The target is a DUF4625 domain-containing protein from Bacteroidaceae.

Target sequence: MKNIGFILMICMMTLVQVSCDNEDPRQMSVTSDMFLQITNRKVKVSNDGKYYILTECINETTKAFQVQNIFIVDLEEDAAKVAELNVEYVLVGGVGQKTDYRPANGENGDAYYMLKITELKSAD

Starting minibinder sequence: NEELKKYKERVEKVRGEGLSREDVLEAVIEIGKLYAEDLIEQGEEFSEFEKILFEKIMEKEENIEKTENFEIAAMLQNLGDFIDQRLNQ

Folding the sequences together gives this model.
Amino acid sequence: MKNIGFILMICMMTLVQVSCDNEDPRQMSVTSDMFLQITNRKVKVSNDGKYYILTECINETTKAFQVQNIFIVDLEEDAAKVAELNVEYVLVGGVGQKTDYRPANGENGDAYYMLKITELKSAD
Amino acid sequence: NEELKKYKERVEKVRGEGLSREDVLEAVIEIGKLYAEDLIEQGEEFSEFEKILFEKIMEKEENIEKTENFEIAAMLQNLGDFIDQRLNQ
Repeated sequence: MKNIGFILMICMMTLVQVSCDNEDPRQMSVTSDMFLQITNRKVKVSNDGKYYILTECINETTKAFQVQNIFIVDLEEDAAKVAELNVEYVLVGGVGQKTDYRPANGENGDAYYMLKITELKSAD
Repeated sequence: NEELKKYKERVEKVRGEGLSREDVLEAVIEIGKLYAEDLIEQGEEFSEFEKILFEKIMEKEENIEKTENFEIAAMLQNLGDFIDQRLNQ
């Protein structure tokens, strides 16, 4: 009969995955849990080979500082909608979660968000 | 609602003034708290996103010096948008 205490100790050691924080949503929130809810935002569509990239056209910051937001289309179903429109500019709404992802094409922005789209239409 | 219009005007004033970044954050915290208190007094329920914003405001109030520019900008934009959403109900 195996020692239950020993098994629990091993499970406790494996569950103490503080070093593997990337898989825990709460740990991602600790590193950066800022969100952004957007509506009717004009953005330029591009693609870095992996994601559709939506770059904010209007910088909605204060006079004290400037922040450019760049939105990464998170869901495949949203990406399909962007692709179907096949336009250079869209009006987009949705919820973005802060991310460390950077587009492969060297897009420079102050803040990147993984965006789940709730509103999408051509800006043309 | 006259109070919602006042909060919106204060947010827009913050955007247009030449406040320092710390003063912008302090203003967002002050307006956010007053907005939340007014909603409670009116018997309104917070939306899920409003709850998250208010929790973030309380967190940043304890760490003003460590708050990054993108965080301040996001909080200000969220606050303004949430007030607008209720105004347009």

All structures and binding effects described here are computed predictions rather than laboratory measurements.

Can you tell whether F49E+L53Q in the binder improves or worsens predicted binding? It worsens it. The binder's Phe49, on helix 3, rests against target Phe35, Gln37 and Val95, whereas glutamate reaches only Phe35. The binder's Leu53 grazes that same ring, and glutamine makes no lasting contact. Polar side chains probably cover this largely greasy patch poorly. The starting design remains the parent, the best design so far.

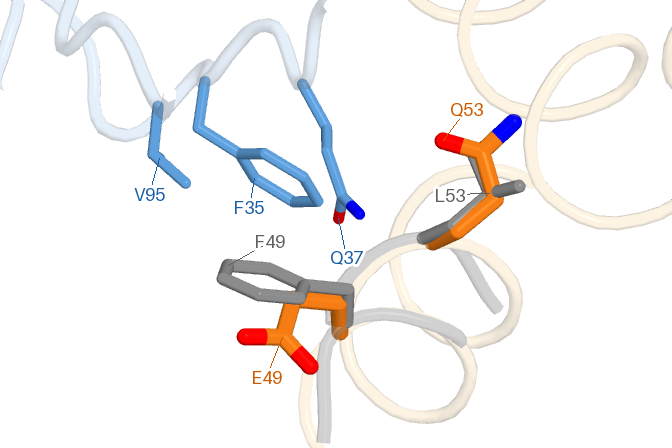
F49E+L53Q beside target Phe35, Gln37 and Val95, with old side chains gray, new ones orange and target residues blue. Each close-up shows one of several predicted models, with close polar atoms joined by dashes; some don't hold up in repeat predictions, and the text doesn't count them.

Is binding lost with E17W+L76T? Yes, predicted binding declines sharply. The binder's loop residue Glu17 only brushes target Lys63, and tryptophan merely brushes target Ala64 instead. Threonine gives up Leu76's light touch on target Thr62, and binder Val24 loses Thr62 too, although binder Phe70 gains target Ser32. Loosening around Thr62 may contribute, but these small changes hardly explain so large a drop.

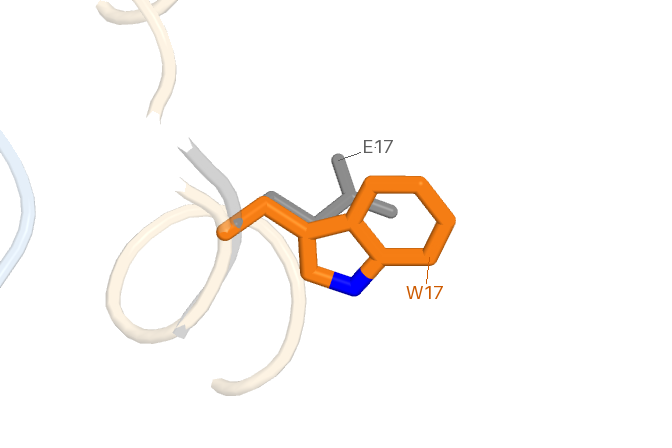
E17W, with the old binder laid onto the new pose and no target residue near enough to draw.

Is binding gained or reduced with G16Q+E17V+F70H+A74V? Greatly reduced, the prediction says. In the parent, Gly16 makes a backbone hydrogen bond to target Lys63, which Glu17 skims. On binder helix 4, Phe70 lies against target Met34, Lys98 and Ala111, and Ala74 also meets that methionine. The mutant cannot be placed reliably, so its contacts are unknown. A more polar ring at 70 or crowding at 74 could be responsible.

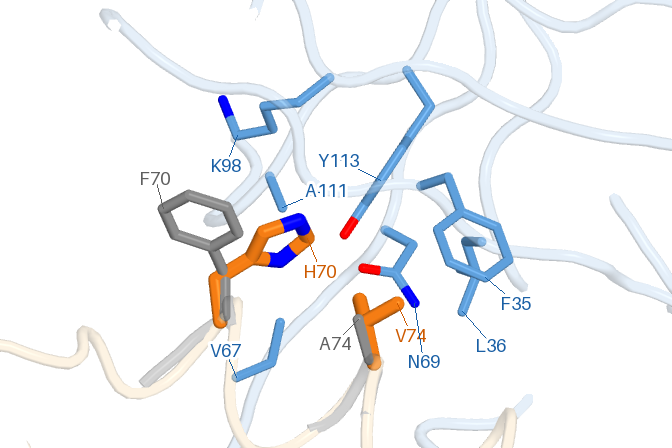
F70H+A74V laid onto the parent's pose, near target Phe35, Leu36, Lys98 and Ala111.

Is predicted binding lower or higher after K56F+N69W+A74I+D81S? Much lower, with no dependable bound arrangement. Phenylalanine cannot keep the salt bridge from binder Lys56 to target Asp33. The parent's Asn69 and Ala74, which touch target Phe65 and Met34 respectively, both become bulkier, while its Asp81 only grazes target Gln37 and Arg41. The added bulk may keep helix 4 from seating.

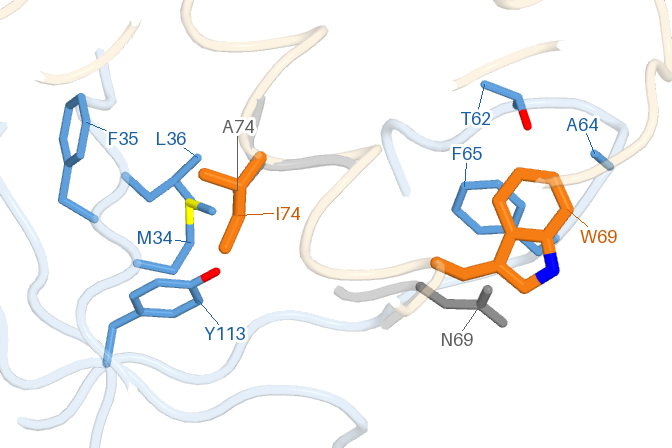
A74I+N69W overlaid on the parent's pose, with target Met34, Leu36 and Phe65 among the neighbors.

Does F70V+F82Q improve or worsen predicted binding? It worsens it greatly, leaving no convincing complex. The parent has aromatic rings toward both ends of helix 4: Phe70 against target Met34, Lys98 and Ala111, and Phe82 against target Phe35 and Gln37. Valine is much shorter and glutamine is polar, so the pair probably removes too much nonpolar surface.

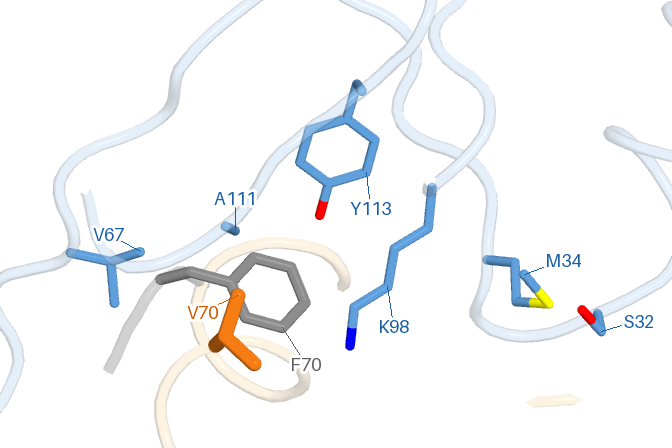
F70V among target Met34, Val67, Lys98, Ala111 and Tyr113.

Is binding lost with F70I+N78E? Yes, it is predicted to fall steeply, and the binder's position becomes uncertain. The parent's Asn78 hydrogen-bonds to the backbone of target Phe35 and Gln37 while nestling against Phe35 and Leu36. Its amide can both donate and accept hydrogen bonds, whereas charged glutamate only accepts. That mismatch is a plausible cause, though the binder also loses its ring at 70.

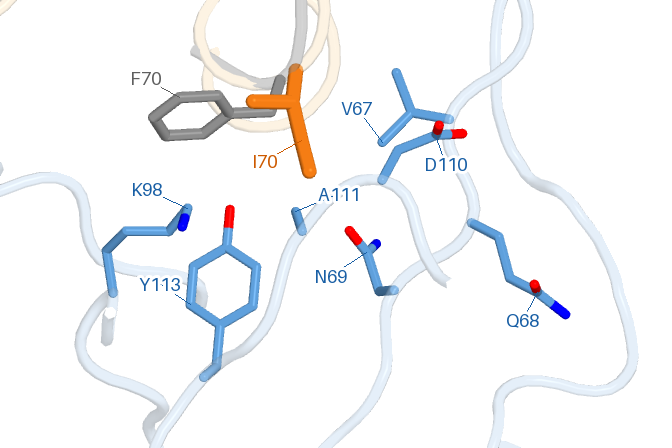
F70I laid onto the parent's pose, near target Val67, Lys98, Ala111 and Tyr113.

Is binding gained or reduced with L34I+F49G+N78K+Q85E? Heavily reduced in the prediction, which yields no trustworthy complex. Glycine removes the binder side chain covering target Phe35, Gln37 and Val95, and lysine puts a long, charged chain where Asn78 meets the target backbone. These likely matter most, since the parent's Leu34 has no stable target contact and its Gln85 scarcely reaches target Gln37.

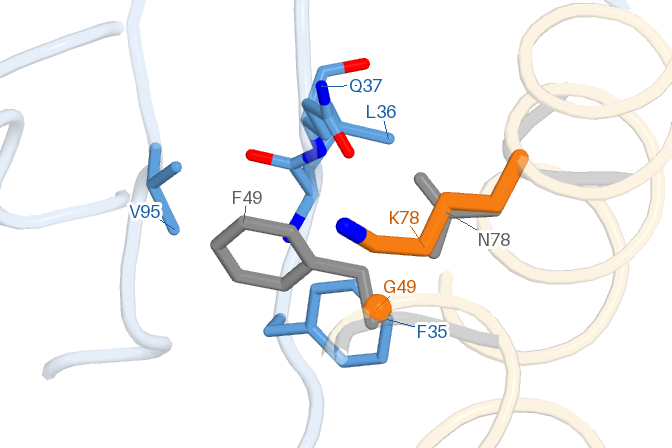
N78K+F49G overlaid on the parent's pose, beside target Phe35, Leu36, Gln37 and Val95.

Is binding expected to be lower or higher after F49R+Q77N? Far lower, and the new contacts cannot be read reliably. Arginine brings a charge to the binder site facing target Phe35 and Val95, while asparagine shortens binder Gln77, which leans on target Leu36. Either charge at 49 has now accompanied a decline, suggesting that the site prefers a hydrophobic residue.

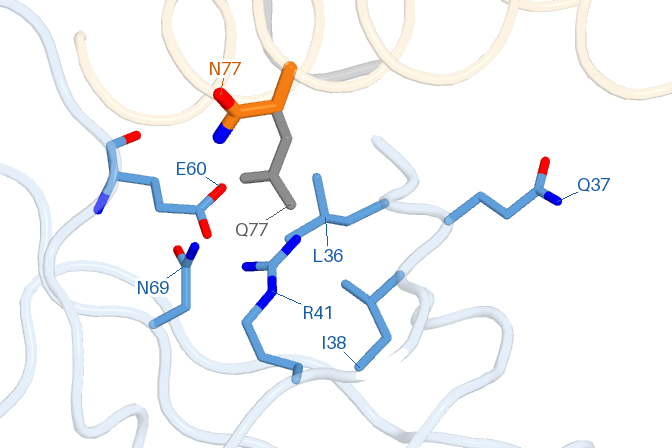
Q77N laid onto the parent's pose, near target Leu36, Gln37 and Arg41.

Can you tell whether G16S+K56I improves or worsens predicted binding? It improves it. The binder's Lys56 pairs with target Asp33 and touches Met34. Isoleucine gives up the salt bridge but lies against both Met34 and Phe35 of the target, and binder Leu53 now settles onto that ring too. The binder's Ser16 only grazes target Lys63, without glycine's backbone hydrogen bond. Better hydrophobic packing seems to outweigh the lost polar bonds, though neither replacement is tested alone. Both are carried forward in the new parent.

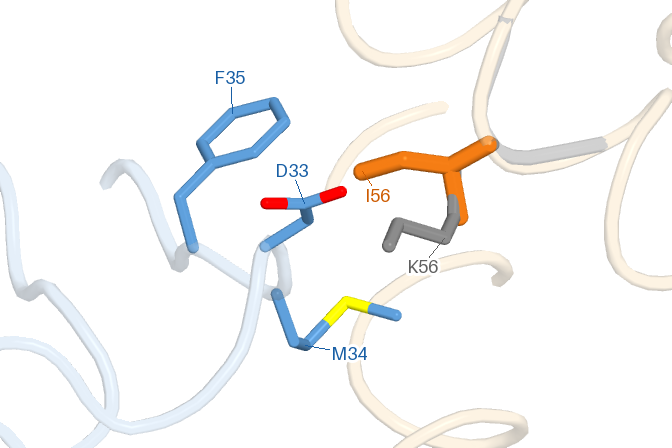
K56I beside target Asp33, Met34 and Phe35, with the old binder laid onto the new pose.

Is binding lost with S16Y+N78L? Yes, computed binding drops a long way, and no credible placement emerges. The parent's Ser16 has little contact with target Lys63 to lose, although tyrosine could be awkwardly large there. Leucine is close to binder Asn78 in size, but its side chain cannot hydrogen-bond to the target backbone, so filling that space is probably not enough.

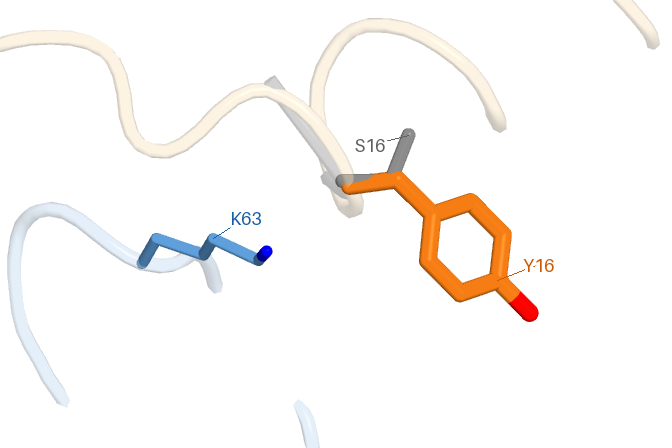
S16Y overlaid on the parent's pose, next to target Lys63.

Is predicted binding gained or reduced with A73T+A74M? Severely reduced, with the bound arrangement unresolved. The parent's Ala73 sits against target Val67, and its Ala74 against target Met34 and Leu36. Small side chains let a helix approach closely, so branched threonine or long methionine may hold it away. Enlarging position 74 has now fared badly with valine, isoleucine and methionine, always alongside other replacements.

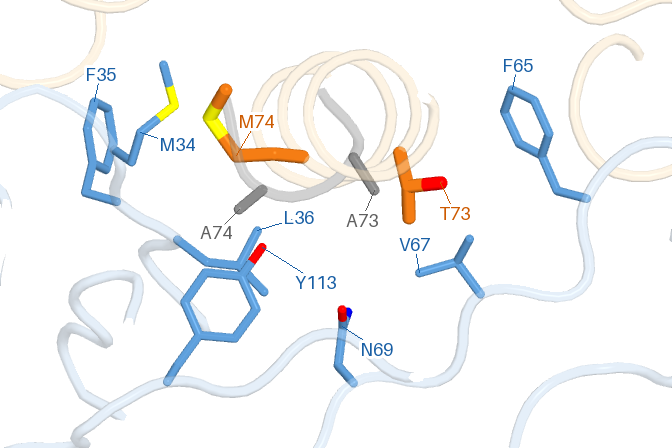
A74M+A73T among target Met34, Leu36, Phe65 and Val67.

Is modelled binding lower or higher after R21Y+K51M+L53I+I56F? Much lower, and the mutant has no reliable fit. The parent's Arg21 lies on target Phe65, while its Lys51 makes no sustained contact. Its Leu53 and Ile56 share target Phe35, with Ile56 also meeting target Met34. Both sites stay hydrophobic, so shape may be the problem, unless the change at 21 is to blame.

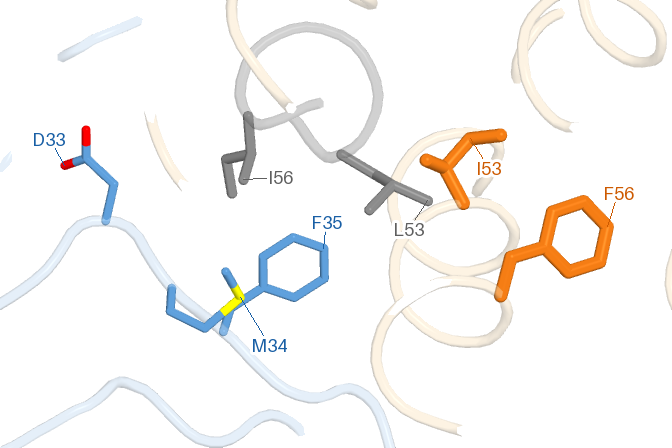
I56F+L53I laid onto the parent's pose, beside target Asp33, Met34 and Phe35.

Does A36E+E55H+N69L+E71K improve or worsen predicted binding? It worsens it by a wide margin, leaving the binder's placement in doubt. The parent's Ala36 and Glu55 have no regular target partners, but its Asn69 touches target Phe65 and its Glu71 touches target Met34. Losing an amide and reversing a charge may disturb this end of helix 4, though the contacts offer no clear explanation.

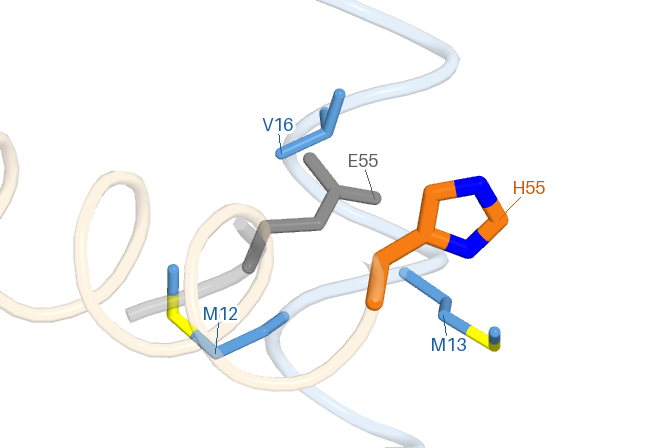
E55H overlaid on the parent's pose, near target Met12, Met13 and Val16.

Is binding lost with R15Y+E37M+I52L+N78T? Yes, the predicted loss is large. The binder's Arg15 hydrogen-bonds to the backbone of target Glu60; tyrosine instead rests on target Glu60 and Thr61 and bonds to the latter. The binder's Met37 gains target Ile4, and its Leu52 keeps target Phe35. Its Thr78, however, retains the bond to the backbone of target Gln37 while losing the one to Phe35. The binder shifts, taking its Arg21 and Asn69 off target Phe65 as its Val24 and Ala73 move in. The new contacts apparently cannot make up for a poorer hold on the strand.

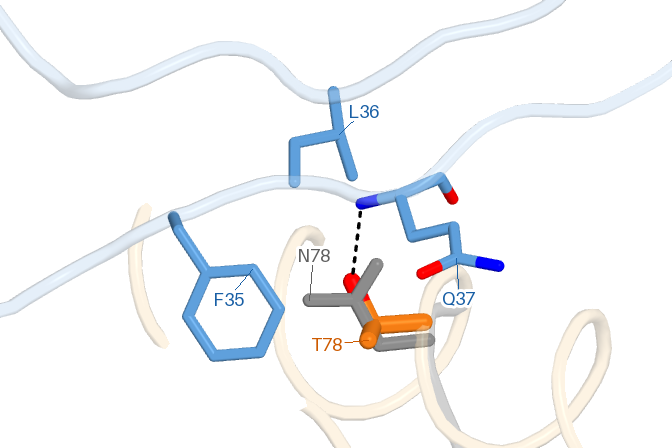
N78T beside target Phe35, Leu36 and Gln37.

Is binding gained or reduced with E17I+N78D? Strongly reduced, by prediction, with no well-defined complex. The parent's Glu17 hardly reaches target Lys63, so suspicion falls on its Asn78. Aspartate keeps nearly the same shape but adds a charge and lacks the hydrogen-bond donor, which probably suits a target backbone carbonyl badly.

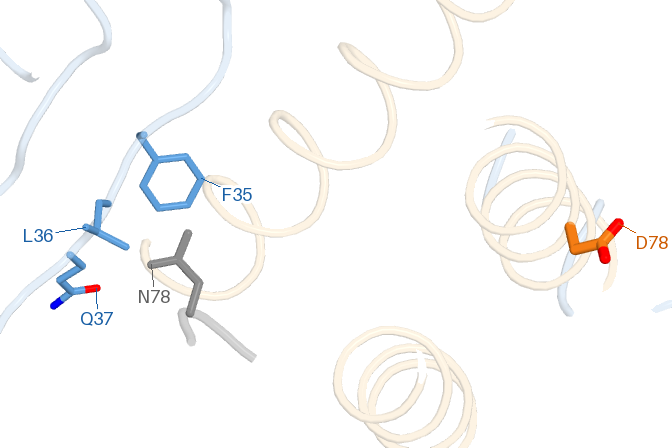
N78D laid onto the parent's pose, against target Phe35, Leu36 and Gln37.

Is predicted binding lower or higher after F49L+I52M+F70Y+A73S? Higher. The binder's Leu49 lets go of target Gln37 but still covers Phe35 and Val95, and its Met52 stays on Phe35 as isoleucine did. Its Tyr70 preserves the ring contacts with target Met34, Lys98 and Ala111. Its Ser73 keeps alanine's contact with target Val67 and adds a hydrogen bond to target Thr61. Elsewhere, binder Gln77 gains hydrogen bonds to target Arg41 and Asn59, and binder Lys33 meets target Phe6. Adding polar bonds while conserving the packing likely explains the gain, though no single replacement can be credited. All four are kept.

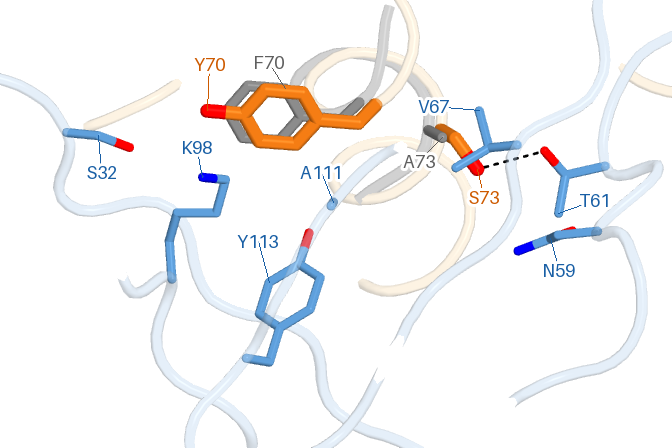
F70Y+A73S among target Asn59, Thr61, Val67, Lys98 and Ala111.

The best design overall therefore carries G16S+F49L+I52M+K56I+F70Y+A73S. It has a confidently modelled interface and is predicted to bind far better than the starting design.

Final sequence: NEELKKYKERVEKVRSEGLSREDVLEAVIEIGKLYAEDLIEQGEEFSELEKMLFEIIMEKEENIEKTENYEISAMLQNLGDFIDQRLNQ

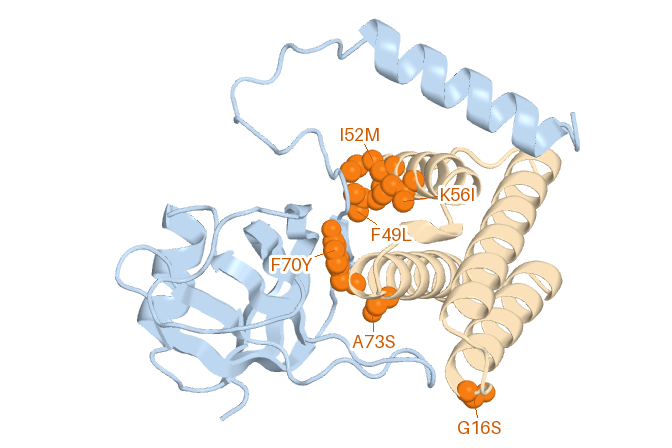
The whole final complex, with the target pale blue, the binder pale orange and side chains that differ from the start as orange spheres.

The predictions favor a binder whose helices 3 and 4 close around the target stretch from Met34 to Gln37. Because every mutant combines replacements, the preferences at single positions are inferences. On binder helix 3, they point to hydrophobic side chains, with Leu49, Met52, Leu53 and Ile56 gathered around target Phe35, even at the cost of a salt bridge. On binder helix 4, they point to phenylalanine or tyrosine at 70, alanine or serine at 73, alanine at 74, glutamine at 77 to reach target Arg41 and Asn59, and above all asparagine at 78 to pair with the target backbone.

The predictions argue against charge or glycine at binder position 49, phenylalanine at 56, bulky hydrophobic residues at 69, histidine or aliphatic residues at 70, added bulk at 74, and every replacement tried for Asn78, however similar in size.